# An antibody Fv against a fungal TUDOR domain protein

The surface our antibody covers is a patch of strands and loops rich in lysine, arginine and histidine. It belongs to the hypervirulence associated protein TUDOR domain-containing protein from Agaricomycetes.

The target sequence: MASSTDIKDKEGEAIHAGDTVYTKIRGGGREGEVETVYDKSGGVVEGSGEGVRIDVKHPPKVVFTDQHGHQVSHNPGTLTHPKK

The starting Fv: VH: QVQLQQPGADLVRPGVSVKLSCKASGYTFTDYPMNWVKQRPGQGLEWIGMIYPIDGDIRLSQKFKDKATLTVDKSSSTAYMQLSSPTSEDSAVYYCARFYNPEDDTDYWGQGTLVTVSA VL: DIVLTQSPASLTVSLGQRATISCRASKSLYDDGINWLEWYQQKPGQPPKLLIYRASNLASGIPARFSGSGSRTDFTLTINPVEADDVATYYCQQGDDLPFTFGGGTKLEIK

The two are predicted to dock like this:
């Protein structure tokens, strides 16, 4: 049973630092490159966590900077990897 | 301790533009978009638009495209809305608000500014 | 623009009873596994206060006697039991698409 501990997007794809991810929000969406991934325990499993400026609550969480320059965190299961 | 501070009232002559202010405190101003909402006396709520302070991007309701101009001053953590060519239809309470975001479990509203456009 | 139709426009109930307020959307608000509908309470001279977000989640500091239900186009705010502090106007708001839009409001009174 490989990768059962991977943090996965809505479609079951593993999320790694540098991936482009998308999520729906009120009135639109957020898209950006993954900077840090936190597992259920709050441990960093992707990226370094050094550049995270926000208070990350209720892990697991995926941190990225959106198209407006906001650093945000989202539940992994709310994200997708956009095609192409 | 998030607070959005608005002046309580503004008396405006018809045709004379007015600039409403909304001073934010208790959070990093550039991290959240600021929304503006209109409420005529005894009437419902109407979204005007929002601005992202970090990059100045604006989303404006089509109804208000020629009426409202949204700006920010990052150094003072203040959002502004200018109403051009006011008429009696513009007499209302105007709220600024930081709407619920995925990072939040509530929202924050200013107390509103009552704009009265004198006849 | 997404139109939200609230009913009734006004509602009078006795203390301790259940109040039910309806909001119907002109298109489905179900997107990405979420119903993008909020409920607000507004008392005279005050800004709106968030009660319910994403159709059914209780906002911080709101009593559990407020609840939201429904999906897609049909949504309900339930207040049970109604208390004196609940005299207010209630609005639904959709957060799915811009422009954000509000329902016309429901005024709650206690007889």
């Amino acid at each position: 049973m490989a990768s059962s501990t991977d943090i996965k997007d809505k479609e079951g794809e593993a999320i790694h630092a540098g991936d482009t991810v998308y999520t729906k929000i009120r009135g639109g969406g957020r898209e950006g490159e993954v900077e840090t991934v936190y597992d259920k325990s709050g441990g960093v499993v992707e990226g370094s966590g050094e550049g995270v400026r926000i208070d990350v609550k209720h892990p697991p969480k995926v941190v990225f900077t959106d198209q407006h320059g906001h650093q945000v965190s989202h539940n992994p299961g709310t994200l997708t990897h956009p095609k192409k | 301790q998030v607070q959005l501070q608005q002046p309580g009232a503004d008396l405006v002559r018809p045709g004379v533009s007015v600039k409403l202010s909304c001073k934010a405190s208790g959070y990093t101003f550039t991290d959240y978009p600021m929304n503006w909402v209109k409420q005529r006396p005894g009437q419902g709520l109407e979204w005007i638009g929002m601005i992202y302070p970090i990059d100045g991007d604006i989303r404006l309701s089509q109804k208000f495209k020629d009426k409202a101009t949204l700006t920010v001053d990052k150094s003072s953590s203040t959002a502004y809305m200018q109403l051009s060519s006011p008429t009696s239809e513009d007499s209302a309470v105007y709220y600024c608000a930081r709407f619920y975001n995925p990072e939040d479990d509530t929202d924050y509203w200013g107390q509103g500014t009552l704009v009265t456009v004198s006849a | 623009d997404i139109v939200l139709t609230q009913s009734p426009a006004s509602l009078t109930v006795s203390l301790g009873q259940r109040a039910t307020i309806s909001c119907r959307a002109s298109k489905s608000l179900y997107d990405d596994g979420i119903n993008w509908l909020e409920w607000y309470q507004q008392k005279p001279g005050q800004p709106p206060k968030l009660l319910i977000y994403r159709a059914s989640n209780l906002a911080s500091g709101i009593p559990a006697r407020f609840s939201g239900s429904g999906s897609r186009t049909d949504f309900t705010l339930t207040i049970n039991p109604v208390e004196a502090d609940d005299v207010a106007t209630y609005y639904c708001q959709q957060g799915d698409d811009l422009p954000f839009t509000f329902g016309g409001g429901t005024k709650l009174e206690i007889k």

None of these antibodies has been made or assayed, so every structure and outcome is a computed prediction. Numbering runs sequentially along each chain, without an antibody numbering scheme. Antibody residues are marked heavy-chain or light-chain, and unmarked ones are the target's. We compare each candidate with the template, the best design so far.

## Around R26 and G27

We begin with light-chain F100R, in CDR-L3, where the phenylalanine rests against R26 and G27. Predicted affinity decreases sharply, and the model cannot place the antibody with confidence. The substitution probably trades a useful aromatic surface for a positive charge that R26 repels.

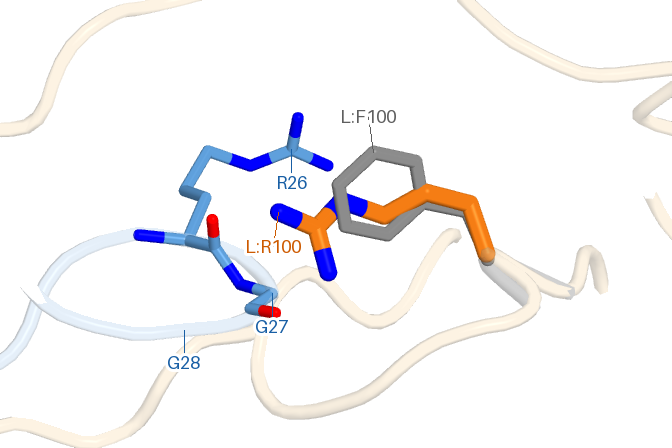
Light-chain F100R overlaid on the template's pose near R26, G27 and G28, with the old side chain gray, the new one orange and target residues blue. In every panel, a dashed line is a polar contact in that particular model; only those that persist from model to model count as bonds in the text.

In the same loop, take light-chain G95L. The glycine makes a backbone-to-backbone hydrogen bond with G27. This candidate is far less likely to bind, by the model, and has no reliable pose. Leucine has the same backbone groups, so the likely trouble is crowding, or a loop shape that only glycine adopts easily.

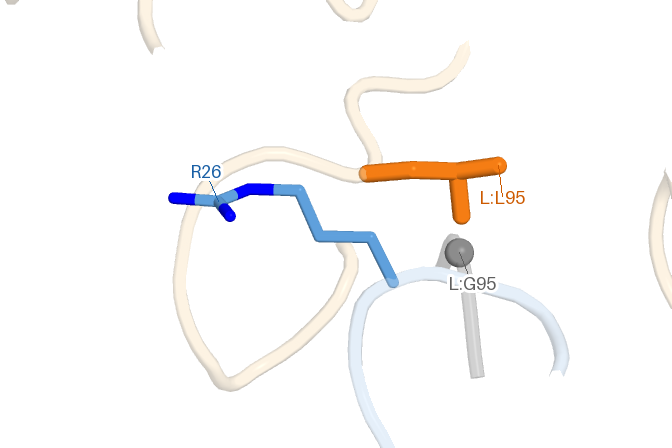
Light-chain G95L, shown with the target's R26.

Now we pair heavy-chain Y32D in CDR-H1 with heavy-chain F99Y in CDR-H3. The tyrosine only grazes H70, and the phenylalanine only grazes R26. The modelled interface deteriorates badly, leaving no trustworthy arrangement. Such faint contacts hardly explain the loss, though either ring might support the antibody's own loops.

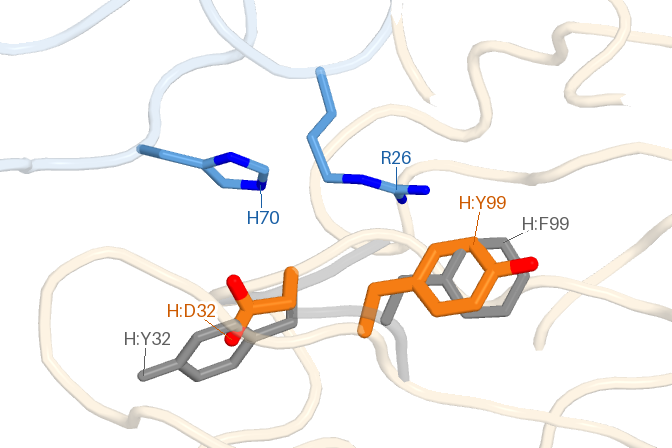
Heavy-chain Y32D and F99Y overlaid on the template's pose, with R26 and H70.

The next candidate combines heavy-chain Y100R and light-chain D96Q. The tyrosine lies against R26, while the aspartate holds K24 through a salt bridge and a backbone hydrogen bond. It is predicted to bind much more weakly, with its placement uncertain. Both substitutions make the antibody more positive opposite basic residues, so either could be responsible.

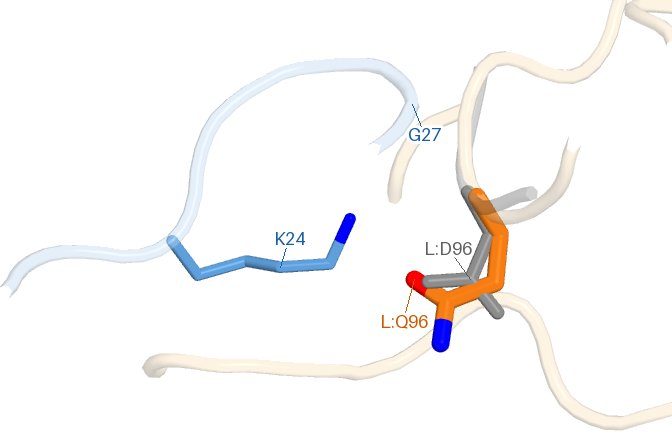
Light-chain D96Q overlaid on the template's pose, with K24 and G27.

## The histidine loop and the lysines opposite the light chain

Consider heavy-chain Y52Q and I54H, in CDR-H2, together with light-chain D32Q. The tyrosine contacts H68 and H70, and the isoleucine spans H68, G69 and H70. The aspartate, in CDR-L1, forms a salt bridge with K10 and leans on K24. Predicted affinity decreases steeply, and no dependable pose emerges. Lost packing and a lost charge pair are both plausible causes, and we cannot separate them.

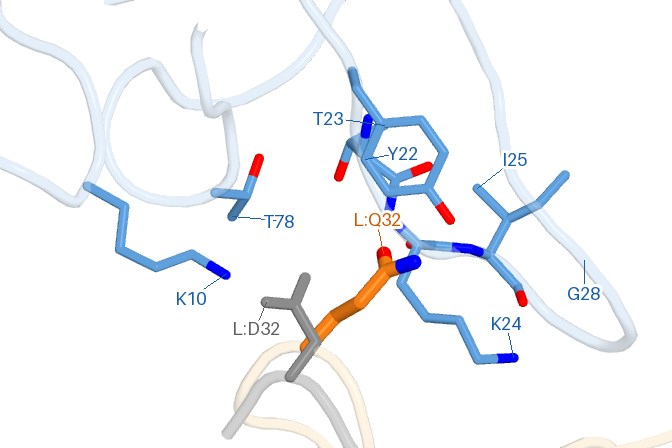
Light-chain D32Q overlaid on the template's pose, with K10, K24 and neighboring target residues.

Heavy-chain D31L replaces a CDR-H1 aspartate that just brushes H70. By the model, this antibody is much less likely to bind, and it finds no settled position. That light contact explains little, but a negative charge may suit this basic surface better than an exposed hydrophobic group.

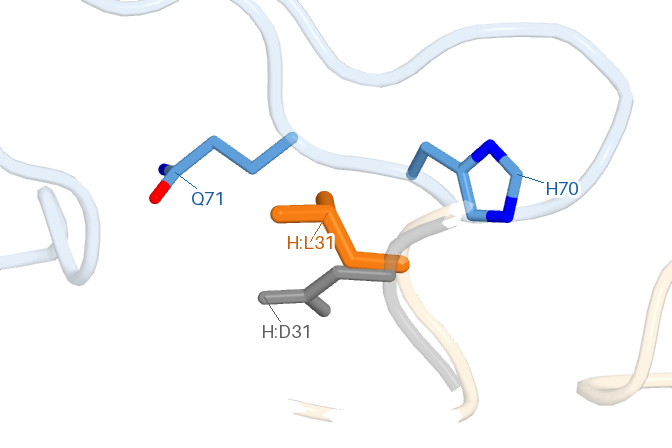
Heavy-chain D31L overlaid on the template's pose, with H70 and Q71.

Back in CDR-H2, we try heavy-chain D55K. The aspartate sits against H68 and hydrogen-bonds to it. Predicted affinity increases, and this candidate becomes the template.

The lysine stays against H68 and reaches the backbone of Q67 with a hydrogen bond. Heavy-chain D57 takes over hydrogen bonding to H68, although it and heavy-chain I54 no longer pack against that histidine. Farther away, heavy-chain E103 switches its salt bridge from R30 to K61. Lysine's reach probably helps, and a backbone carbonyl is a suitable partner for its positive tip.

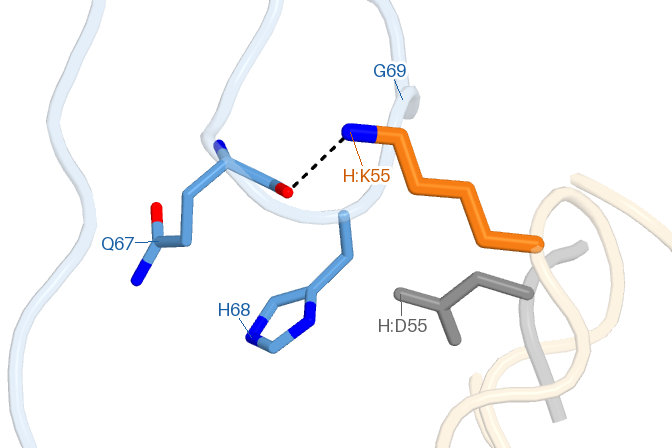
Heavy-chain D55K beside Q67, H68 and G69.

With that lysine in place, we test heavy-chain Y52H alone, changing the ring that lies against H68 and H70. The modelled interface deteriorates severely, and the pose becomes unreliable. A smaller, more polar ring may be unable to cover the histidines as tyrosine does.

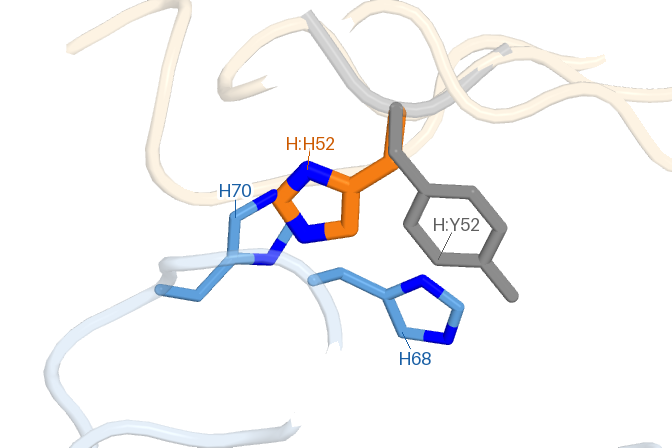
Heavy-chain Y52H overlaid on the template's pose, with H68 and H70.

Next come heavy-chain D57F and light-chain D96E. The first aspartate hydrogen-bonds to H68, and the second is the salt-bridge partner of K24. The pair is predicted to bind far more weakly, without a convincing pose. Phenylalanine cannot make the side-chain hydrogen bond, and glutamate keeps its charge but may overshoot the lysine. Either could account for the result.

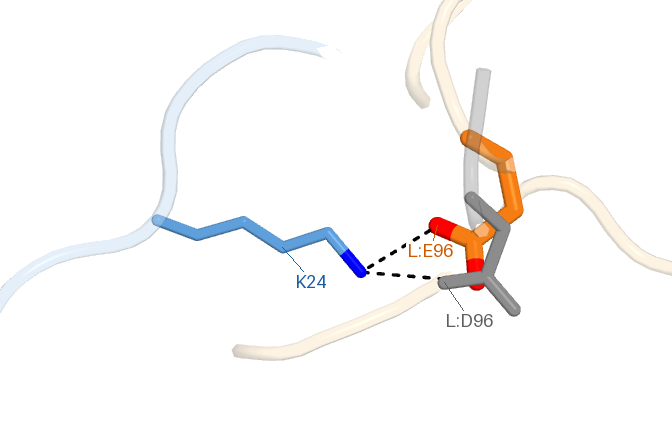
Light-chain D96E, shown with K24.

Heavy-chain Y52N with light-chain D96Y revisits the ring against H68 and H70 and the acid that holds K24. Here predicted affinity decreases greatly, and the model cannot settle on a complex. Asparagine offers little packing surface and tyrosine cannot form a salt bridge, so both sites may suffer.

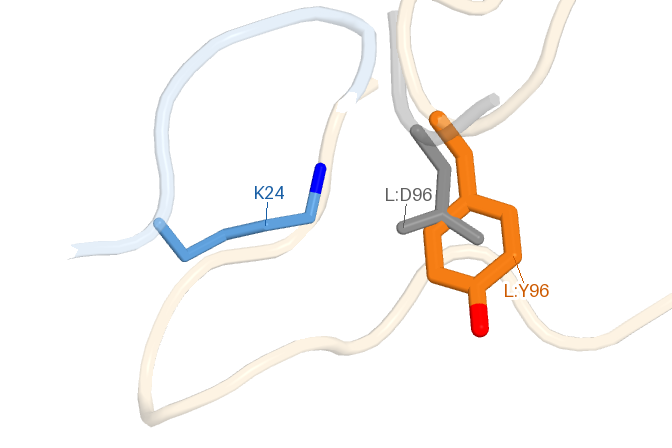
Light-chain D96Y overlaid on the template's pose, with K24.

We then combine heavy-chain Y52F and D57R, replacing the tyrosine against H68 and H70 and the aspartate bonded to H68. This candidate is far less likely to bind, by the model, and its orientation is unresolved. Phenylalanine keeps the ring, so perhaps the hydroxyl matters, or perhaps arginine fits poorly beside H68 and heavy-chain K55.

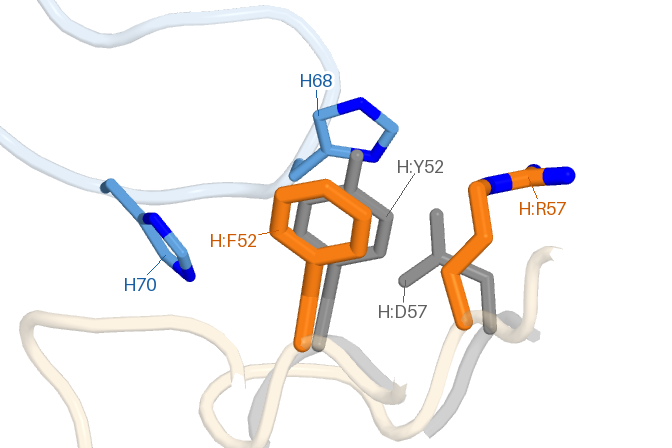
Heavy-chain Y52F and D57R overlaid on the template's pose, with H68 and H70.

## CDR-H3 and the loops around it

In CDR-H3 we make heavy-chain N101E and P102T. The asparagine only skims R30, and the proline nestles against I25 and H74. The modelled interface improves greatly, giving us a new template.

The glutamate forms a salt bridge with R30, while the threonine merely brushes S73 and H74. Heavy-chain D104 gains a hydrogen bond to H58 and takes over the K61 salt bridge from heavy-chain E103. Heavy-chain D31 gains a backbone hydrogen bond to H70, and light-chain D31 loses its packing against K24. The added acid suits this basic patch, and removing proline may let the loop resettle, but neither substitution is tested alone.

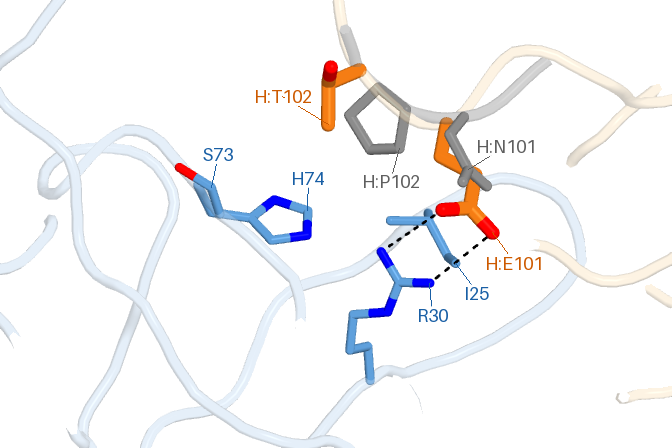
Heavy-chain N101E and P102T with I25, R30, S73 and H74.

Now take heavy-chain Y32H and P53T with light-chain L98I. The tyrosine and proline each touch H70 lightly, and the leucine rests on G27. The candidate is predicted to bind more tightly, so we carry all three forward.

The threonine makes a backbone hydrogen bond with H70, as heavy-chain D31 loses its own. The new histidine only grazes H70, and the isoleucine only grazes G27. Heavy-chain R59 now hydrogen-bonds to the backbone of G27, and light-chain D31 returns to K24. Meanwhile R26 loses a salt bridge with heavy-chain D107 and packing with light-chain E38. Replacing proline frees a backbone NH, which may help, though the credit belongs to the set.

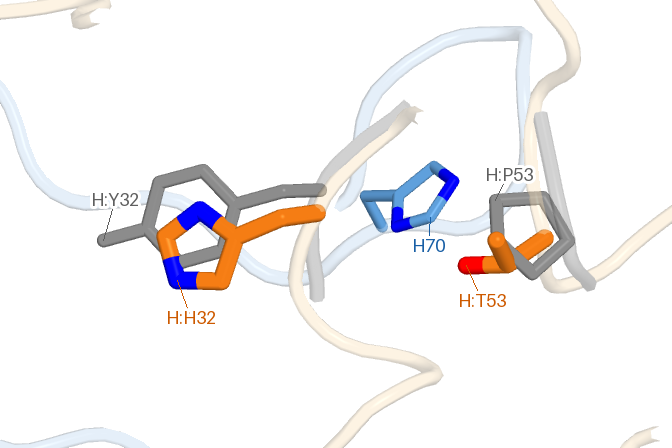
Heavy-chain Y32H and P53T beside H70.

Light-chain I98F puts a ring where isoleucine has only slight contact with G27. Predicted affinity is essentially unchanged, and we keep the template. Phenylalanine lies against G27, but heavy-chain R59 loses its hydrogen bond there, so the effects may cancel.

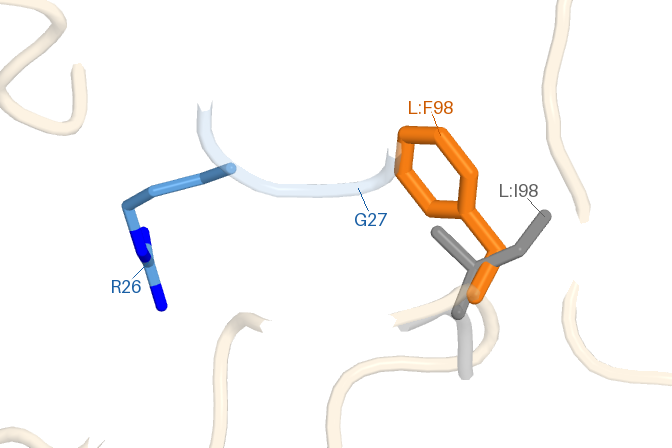
Light-chain I98F with R26 and G27.

Heavy-chain H32S, Y100V and E103M come together. In the template, the histidine brushes H70, the tyrosine lies against R26, and the glutamate hydrogen-bonds to N75. The modelled interface deteriorates markedly.

Serine still brushes H70, but valine scarcely reaches R26 and methionine finds no steady partner. Heavy-chain D104 lets go of H58 and K61, and heavy-chain D31 loses a salt bridge that it makes with R53 in the template. Losing both a ring and an acid plausibly unsettles CDR-H3, though no single substitution can be blamed.

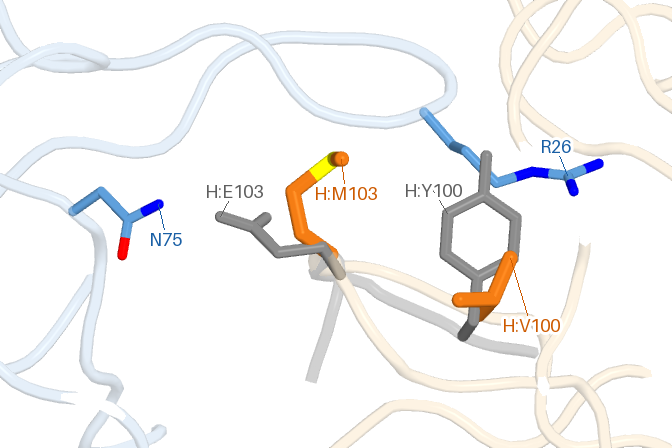
Heavy-chain Y100V and E103M with R26 and N75.

Another candidate joins heavy-chain I54G and E101M with light-chain I98L. Heavy-chain I54 covers G69 and H70, the glutamate pairs with R30, and light-chain I98 grazes G27. It is predicted to bind much more weakly.

Glycine keeps only faint contact with the histidine loop, methionine just skims I25 and R30, and leucine settles on G27. Hydrogen bonds from heavy-chain T53, R59 and E103 disappear. New backbone hydrogen bonds, from heavy-chain D31 to H70 and heavy-chain K55 to H68, apparently cannot make up for the lost packing and salt bridge.

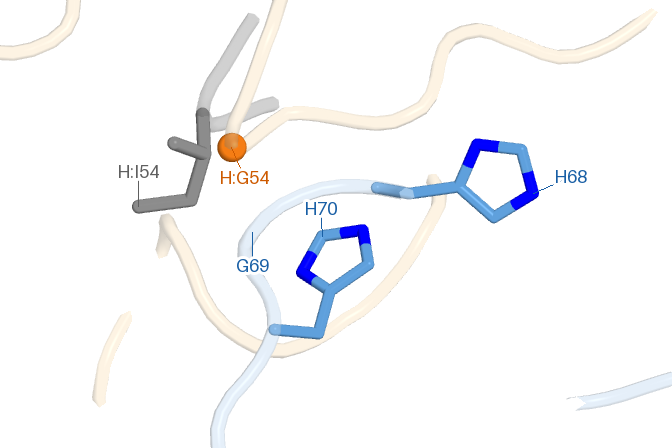
Heavy-chain I54G with H68, G69 and H70.

What about light-chain I98L alone, replacing the isoleucine that grazes G27? By the model, it is about as likely to bind as the template, which we retain. Leucine rests on G27 and light-chain E38 regains packing against R26, while heavy-chain R59 loses its bond to G27. This suggests that the previous candidate's loss comes from its heavy-chain substitutions.

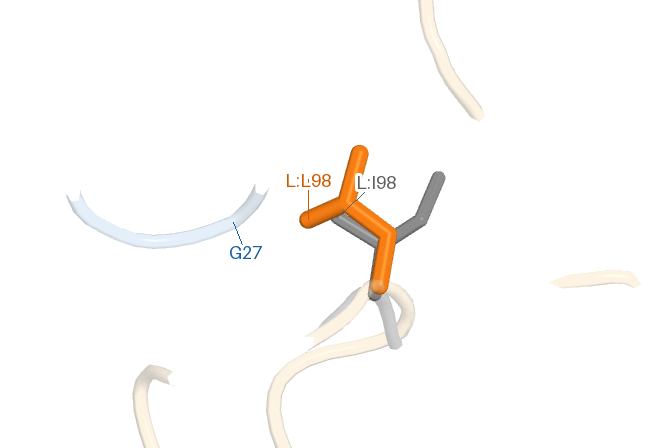
Light-chain I98L beside G27.

## What this surface wants

The best design carries heavy-chain Y32H, P53T, D55K, N101E and P102T, plus light-chain L98I. It has a confidently modelled interface and is predicted to bind far more tightly than the starting Fv.

Its sequence: VH: QVQLQQPGADLVRPGVSVKLSCKASGYTFTDHPMNWVKQRPGQGLEWIGMIYTIKGDIRLSQKFKDKATLTVDKSSSTAYMQLSSPTSEDSAVYYCARFYETEDDTDYWGQGTLVTVSA VL: DIVLTQSPASLTVSLGQRATISCRASKSLYDDGINWLEWYQQKPGQPPKLLIYRASNLASGIPARFSGSGSRTDFTLTINPVEADDVATYYCQQGDDIPFTFGGGTKLEIK

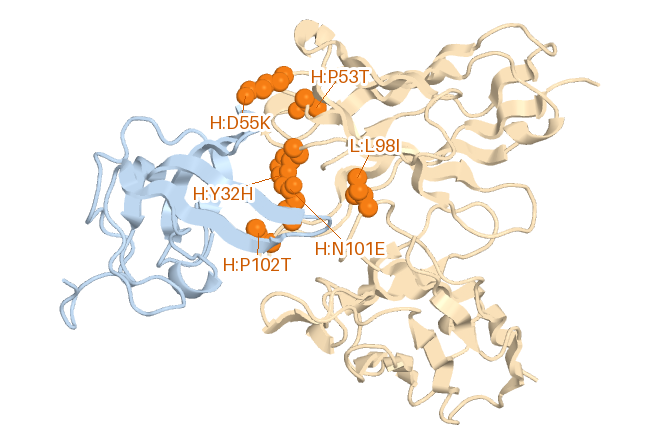
The whole final complex, with the target pale blue, the antibody pale orange and side chains that differ from the start as orange spheres.

The predictions favor acids facing the target's basic residues. Light-chain D31 and D96 meet K24, light-chain D32 meets K10, and light-chain E38 meets R26. Heavy-chain D31, E101 and D104 pair with R53, R30 and K61, respectively.

They also favor aromatic rings around R26, from light-chain W36 and F100 and heavy-chain F99 and Y100, with glycine at light-chain 95 beside G27. At the histidine loop, they favor heavy-chain Y52 and I54 for packing, T53 and D57 for hydrogen bonds, and K55 for reaching the backbone of Q67. Light-chain 98 is forgiving, accepting leucine, isoleucine or phenylalanine.

The changes to avoid, by the model, are positive charge beside R26, bulk at light-chain 95, and loss of the acids that face lysines and arginines. Every candidate that replaces heavy-chain Y52 or light-chain D96 also fares much worse, although light-chain D96, like several of these positions, is changed only in combination.